How does a small protein grip a surface that is part β-strand and part helix? A strand edge offers backbone hydrogen bonds to a partner in the right register, while helices offer greasy patches bordered by polar and charged groups. A PqqD family protein from a Thermoprotei archaeon poses both problems at once. No experimental measurements are used here, so every structure and binding effect is a computational prediction.

Target sequence: MPLNIFRRKKKKEEGVKKRPQITKEMLLMSKPVRNPTITWEKYPSGEIAVKVKIVKKGKRRDKVYEKKYLLDEVGSFVWNMCDGKHTVNDIISALMEKYKLHRREAEASLLQYLNMLSQRMLIGFMLPKDIIEKASTEETGVESST

Starting binder, an 87-residue minibinder: QYVFIQMINFLEIIIDLLIEVIELAIKKLINKKPPPKKIKKLKKIKKRIEKIIEYFEKAKKSGESEEVLKEIEEELSEAYEELFEDD

Computed backbone of the complex, before any changes:
Amino acid sequence: MPLNIFRRKKKKEEGVKKRPQITKEMLLMSKPVRNPTITWEKYPSGEIAVKVKIVKKGKRRDKVYEKKYLLDEVGSFVWNMCDGKHTVNDIISALMEKYKLHRREAEASLLQYLNMLSQRMLIGFMLPKDIIEKASTEETGVESST
Amino acid sequence: QYVFIQMINFLEIIIDLLIEVIELAIKKLINKKPPPKKIKKLKKIKKRIEKIIEYFEKAKKSGESEEVLKEIEEELSEAYEELFEDD
Repeated sequence: MPLNIFRRKKKKEEGVKKRPQITKEMLLMSKPVRNPTITWEKYPSGEIAVKVKIVKKGKRRDKVYEKKYLLDEVGSFVWNMCDGKHTVNDIISALMEKYKLHRREAEASLLQYLNMLSQRMLIGFMLPKDIIEKASTEETGVESST
Repeated sequence: QYVFIQMINFLEIIIDLLIEVIELAIKKLINKKPPPKKIKKLKKIKKRIEKIIEYFEKAKKSGESEEVLKEIEEELSEAYEELFEDD
């Protein structure tokens, strides 16, 4: 007898973590976007300083203060493109052109950087809802009208 | 129309990309005579990444993820920089 849905309290056992996993294709179509609560400024050099709130663990009171972290030239270039309008693929293409990188090098370098920004809550990702839903149903790939 | 996702786990994608970059680099160099010493360095970096994979798989099983994911990110970043530092 096939097990029914009673056993699927978490059908995606692999996705138990708080960070959903996506395919590379879905990641490439995502649009990184700067966290709007993050303050940053561009220096005359074109380099960007990002203000990061540092919260000291005070149960009774959290001490909040800001530090500026200077992004290097490449990091500043990418940060400028994290506007919610450029896809990850667009940023890869821009890096390939500007720095004469092969695609896989640009992919590896960008994804390393975006992961670092994401882990620090400096950016998030916009993904079209229909792309996610379509990927789930299209795994059968049965009826596609030409 | 859009779903905002604050954090996405794509470390496995990064790991796969780094391995692919290294393997392509070795493949390009292994046909040269004599083979450059860089091949040995690339194999070393690949082994470093493979150890990161083992650690990542253990972390998935234990469920502790945020601090461990940060460590994995740092190790991957170091491997990436080492890959590019050769002149």

The binder's short opening strand pairs with the target's F125 and L127. A loop then leads into its first helix, which lies along the target's helical surface from R104 to N115, and its third helix adds contacts at the margin. Each trial makes one or more swaps in the incumbent, the best binder so far, and is judged against it.

## Trial 1

Does the binder gain or lose affinity with I5V, N9Q and S65T?

Result: It is predicted to lose a great deal. The binder's I5 pairs its backbone with the target's F125, and the loop residue N9 does so with the target's P20, while S65 has no lasting contact. The variant cannot be placed reliably on the target, so no single swap can be blamed.

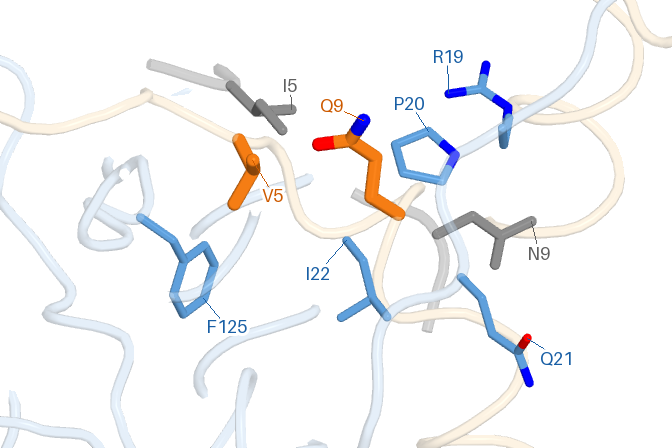
I5V and N9Q near the target's R19, P20, Q21 and F125, with old side chains gray, new ones orange and target residues blue. Each close-up shows one of several predicted models, with close polar atoms joined by dashes; a bond that most other predictions lack is treated as absent in the text.

## Trial 2

How do Y2I, I8W and L17R rate as changes to binding?

Result: Very harmful, by prediction. The binder's Y2 covers the target's M126 to P128, I8 meets its I22 and F125, and L17 meets its E107, A108 and L111. Losing a ring, adding bulk or introducing charge could each disturb these largely nonpolar contacts, but the model finds no convincing arrangement to inspect.

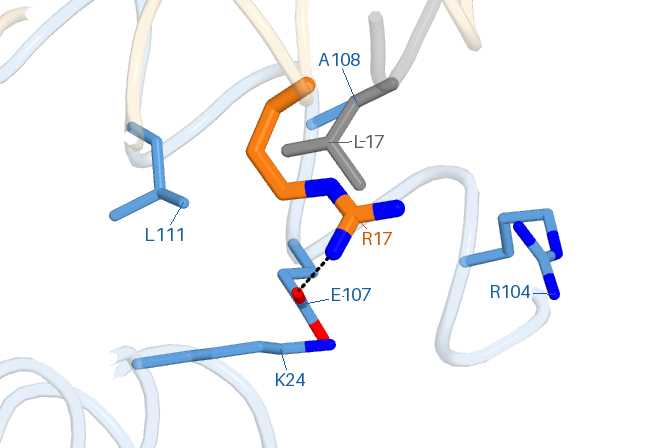
L17R beside the target's E107, A108 and L111.

## Trial 3

What does F4Y do to complex formation?

Result: It is predicted to leave it about the same, so the incumbent stays. Either ring on the binder's strand rests against the target's V33, G124 and M126. The added hydroxyl seems to be tolerated without finding a partner.

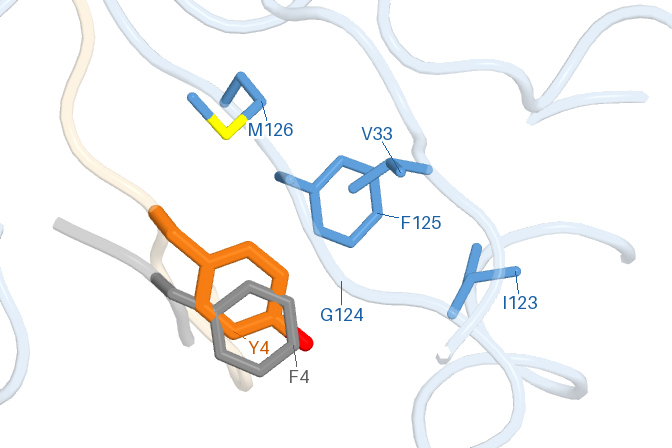
F4Y with the target's V33, G124 and M126.

## Trial 4

Gain, loss or no change from Y2R, E66P and L69K?

Result: A large predicted loss, with no dependable binding geometry. In the incumbent, Y2 hydrogen-bonds to the target's K31, E66 forms a salt bridge with its R19, and L69 leans on that arginine. The swaps put positive charges near positive target residues and a proline in the third helix, any of which might hurt.

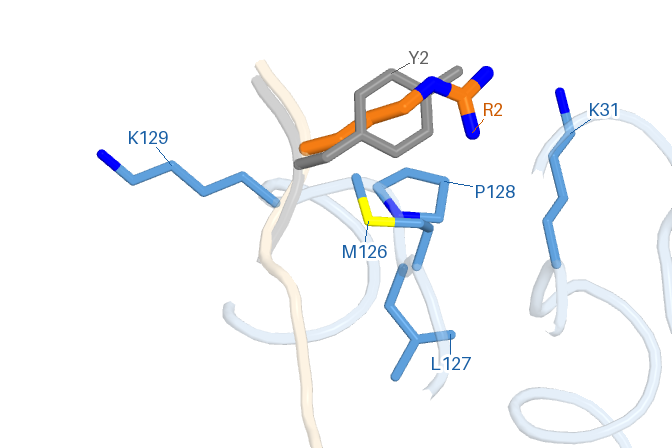
Y2R near the target's K31, M126 and P128.

## Trial 5

Is affinity higher or lower with M7S, N9M and I14Y?

Result: It is predicted to be far lower. The binder's M7 and N9 both adjoin the target's R19, and I14 sits against its L111, Q112 and N115. The loop is reshaped and the helix face made bulkier at once, and the modelled complex is too uncertain to separate the effects.

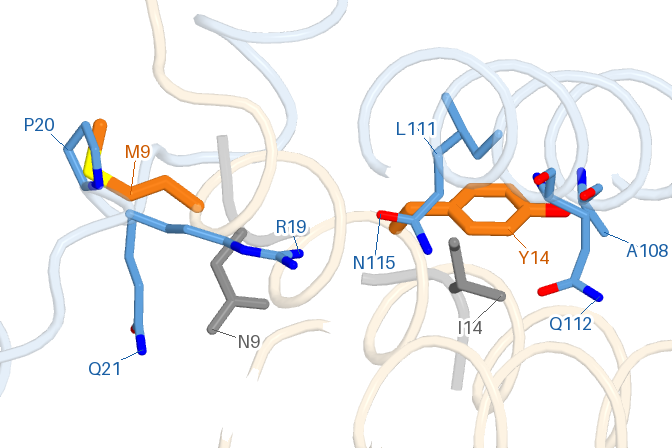
N9M and I14Y laid onto the earlier design's pose, near the target's R19, Q21, L111 and N115.

## Trial 6

How does L18P rate?

Result: Severely harmful, the prediction says, and no clear docked position emerges. The binder's L18 only grazes the target's A108, so little direct contact is at stake. Proline lacks the backbone hydrogen that a helix needs, and probably distorts the first helix in the middle of its binding face.

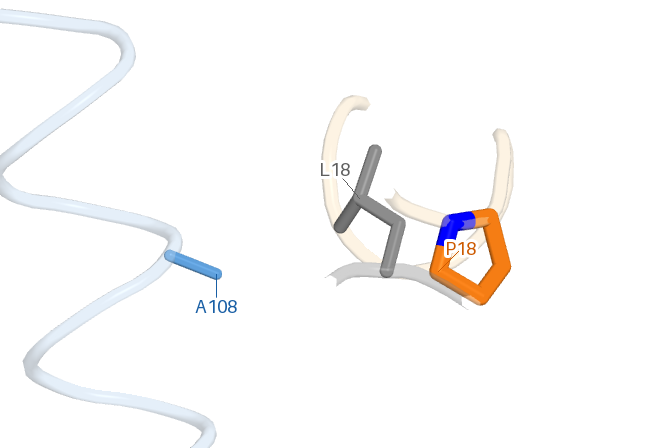
L18P beside the target's A108.

## Trial 7

What happens to complex formation with I5V alone?

Result: It is predicted to be favored, and this variant becomes the incumbent. The binder's V5 keeps the backbone bond to the target's F125 and the contact with P20, and now also meets L127, although the binder's V3 loses the target's I132. Valine retains the branching that suits a strand, and its smaller size may seat better. Trial 1's loss therefore probably involves its other swaps.

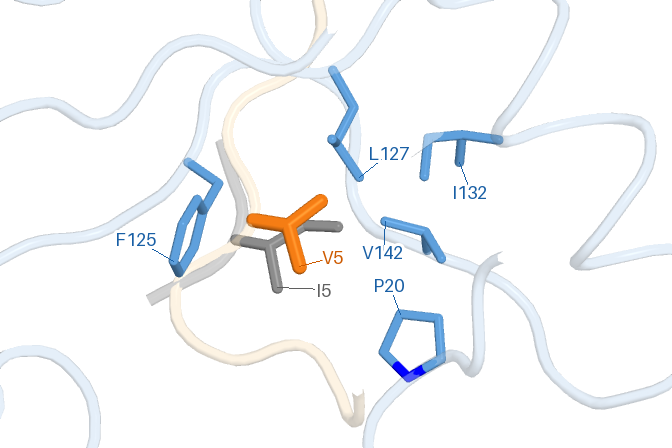
I5V among the target's P20, F125 and L127.

## Trial 8

Gain, loss or no change from Y2W, L11Y and S62E?

Result: A large predicted gain, and all three are carried forward. W2 lays a broader ring over the same target residues, K31 and M126 to P128. Y11 hydrogen-bonds to the target's N115, which leucine only brushed, while E62 makes no steady contact.

Elsewhere, the target's Q112 gains contact with the binder's L18 and hydrogen bonds from its E73 and S77. The binder's V5, M7 and E73 give up contacts with the target's P20, M121 and R19, respectively. The two aromatic swaps are plausible contributors, but neither is tested alone.

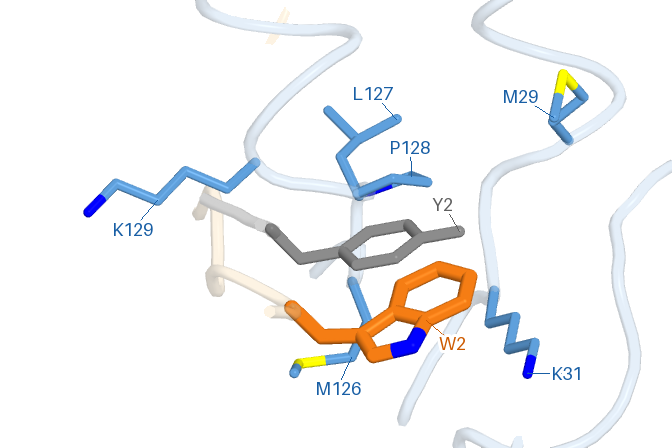
Y2W over the target's K31, M126, L127 and P128.

## Trial 9

Does affinity rise or fall with W2Y, V5I and M7R?

Result: It is predicted to fall sharply. Y2 hydrogen-bonds to the target's K31, I5 keeps valine's contacts, and R7 hydrogen-bonds to the target's Q119, so the contacts do not explain the drop. Two swaps undo parts of earlier gains, which may matter more than the new polar bonds.

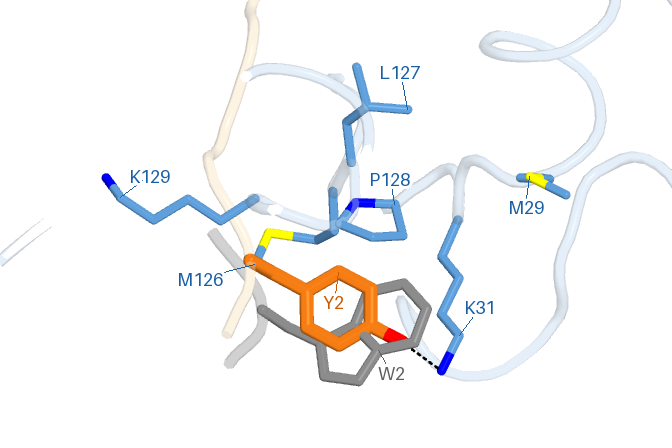
W2Y with the target's K31, M126 and P128.

## Trial 10

How do L24M, I39L and D87E rate?

Result: Neutral, most likely, and none is kept. These conservative swaps lie in the binder's first helix, second helix and tail. None engages the target steadily before or after, which fits the unchanged prediction.

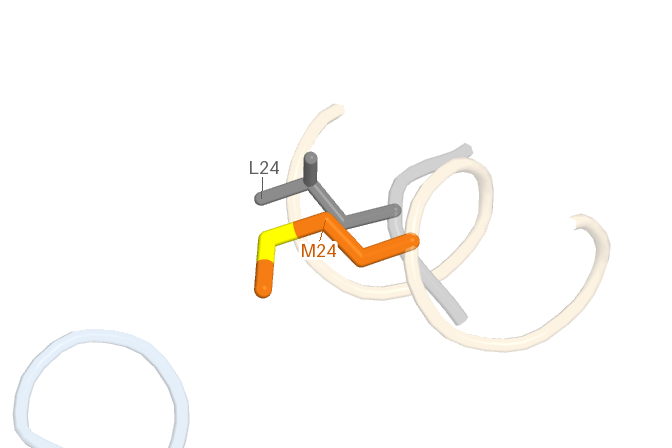
L24M, with no target residue close enough to be drawn.

## Trial 11

How does complex formation respond to Q1V, I13K and E64W?

Result: It is predicted to be strongly disfavored. V1 preserves the backbone bond to the target's K129, and position 64 stays out of contact. The binder's I13 lies against the target's K24 and L27, whereas K13 turns to T23 and the backbone of I22. Trading nonpolar cover for a charge near another lysine is a plausible cause, though not an isolated one.

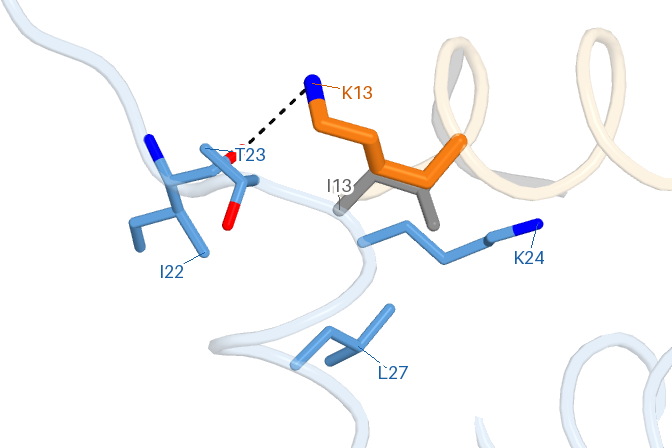
I13K near the target's I22, T23, K24 and L27, with the old binder laid onto the new pose.

## Trial 12

Gain, loss or no change from M7V?

Result: A large predicted loss. The binder's M7 only skims the target's R19, S118, Q119 and M121, and valine holds none of them. Such light contacts hardly account for the drop, so a branched side chain may also suit this loop poorly. Length alone may not suffice, since arginine here is part of trial 9's loss.

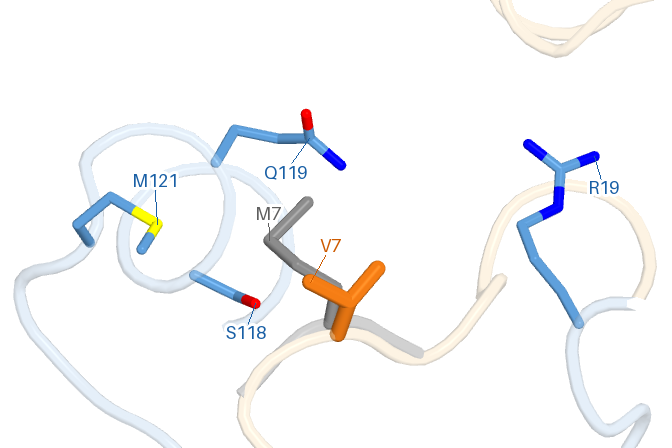
M7V near the target's R19, S118, Q119 and M121.

## Trial 13

Does I53K add affinity or take it away?

Result: It is predicted to take affinity away. Neither side chain, in the binder's second helix, holds on to the target. Even so, the binder's L18 and E73 lose the target's Q112, while its Y80 gains that residue and its V5 gains P20 and I132. A charge here may upset the packing among the binder's own helices and shift the interface indirectly.

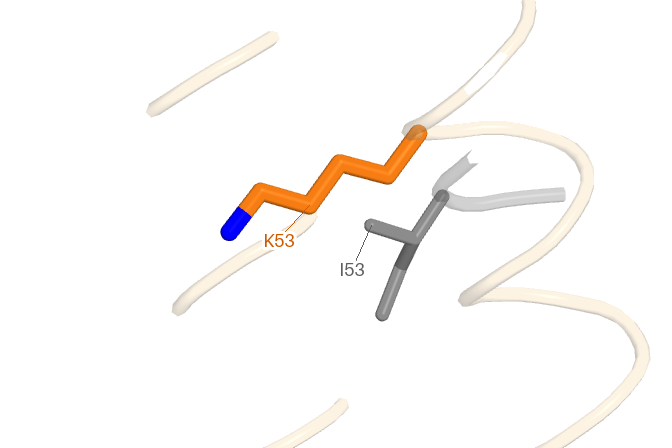
I53K, with the old binder laid onto the new pose and no target residue close enough to be drawn.

## Trial 14

How does E75K rate?

Result: Neutral, by prediction, so the incumbent stays. E75, in the binder's third helix, has only a glancing contact with the target's L3, and lysine has no steady one. The binder's M7 picks up the target's M121, but the charge reversal seems too peripheral to matter.

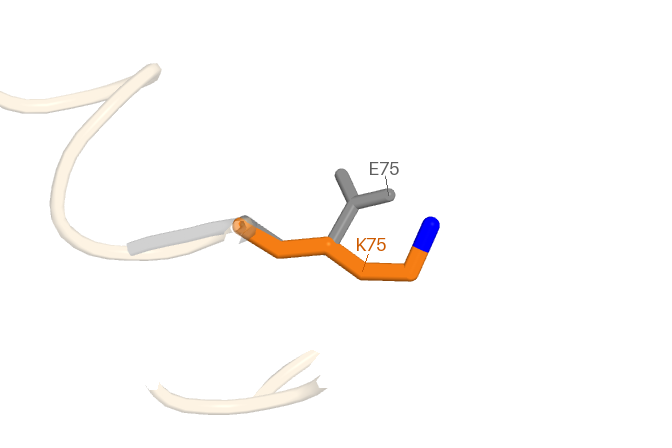
E75K, with the old binder laid onto the new pose and no target residue near enough to show.

## Trial 15

What do F4R, L17M and R48I do to complex formation?

Result: They are predicted to disfavor it heavily. R4 keeps the target's M126 but loses V33 and G124, which both aromatic rings cover. M17 trades the target's A108 for K24, and I48 picks up the target's M1 and L3. The missing ring is a reasonable suspect, though the swaps are not separated.

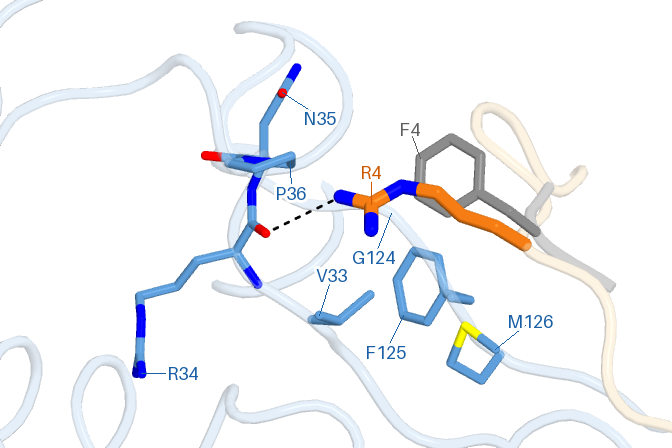
F4R beside the target's V33, G124 and M126.

## Trial 16

Gain, loss or no change from F4Y, F10M and L24M?

Result: A predicted gain, and all three enter the incumbent. Y4 keeps phenylalanine's contacts. M10 gives up the target's L111 but still meets L27, L114, N115 and F125. The binder's M24 now reaches the target's R104, and its M7 settles against Q119.

F4Y and L24M each appear in an earlier neutral trial, which hints that flexible methionine fits well at position 10. Yet M24 makes a contact it lacked then, so the credit may be shared.

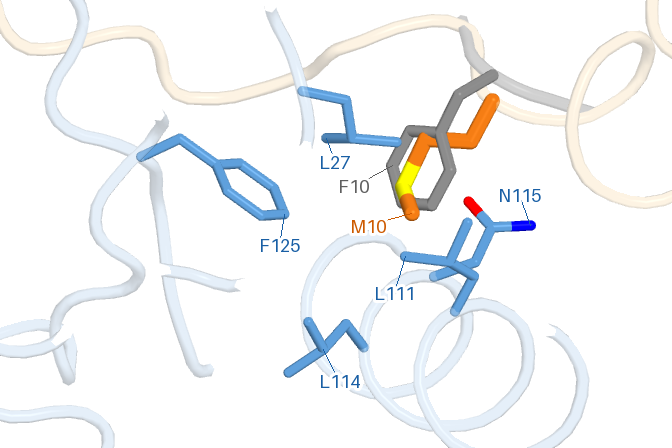
F10M among the target's L27, L111, L114, N115 and F125.

## Trial 17

Does the binder gain or lose affinity with V5I, M10L and E66D?

Result: It is predicted to lose a great deal. I5 keeps valine's contacts and D66 remains marginal, but L10 misses the target's F125, which both methionine and phenylalanine reach. The binder's L17 also loses the target's L111, and its L18 and E73 lose Q112, despite new contacts with the target's I22, M116 and Q119. Leucine may fit poorly, but reversing trial 7's swap could also contribute.

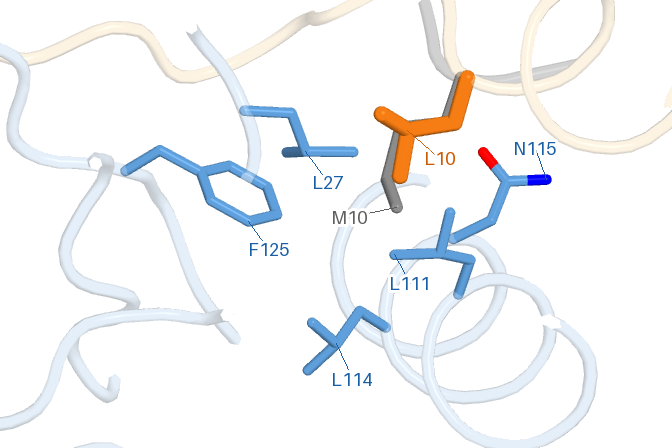
M10L with the target's L27, L114, N115 and F125.

## What does this target want from a binder?

The best design comes from trial 16 and carries Y2W, F4Y, I5V, F10M, L11Y, L24M and S62E. It is predicted to bind far better than the start, with a confidently modelled interface.

Final binder: QWVYVQMINMYEIIIDLLIEVIEMAIKKLINKKPPPKKIKKLKKIKKRIEKIIEYFEKAKKEGESEEVLKEIEEELSEAYEELFEDD

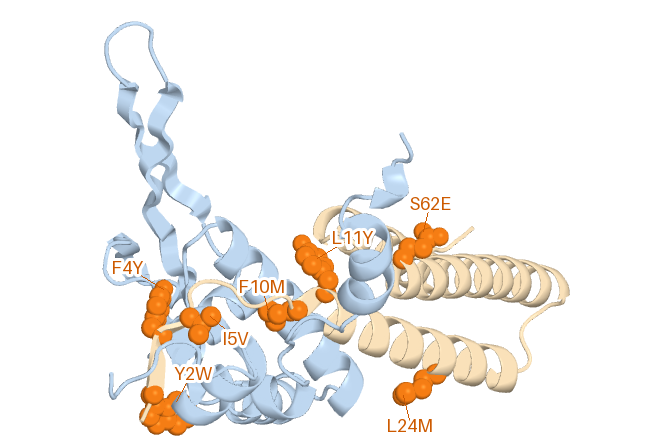
The final complex, with the target pale blue, the binder pale orange and side chains that differ from the start as orange spheres.

The predictions favor a binder whose positions 1, 3 and 5 pair their backbones with the target's K129, L127 and F125. Along that strand they favor tryptophan at 2, phenylalanine or tyrosine at 4, and valine over isoleucine at 5. In the loop, methionine at 7 fares better than valine, and I8 covers the target's I22 and F125.

On the first helix, the favored design has methionine at 10 reaching the target's F125, tyrosine at 11 bonding to its N115, and aliphatic side chains at 13, 14, 17, 18 and 21. The binder's E20 and M24 meet the target's R104, and its E73 and S77 hydrogen-bond to Q112. Several of these choices are tested only in groups or never varied.

The predictions argue against proline within the first helix and lysine at 53, even though that position lies away from the interface. More tentatively, they discourage positive charges at binder positions 2, 4, 7, 13 and 17, and any trade of a snug nonpolar contact for an extra hydrogen bond.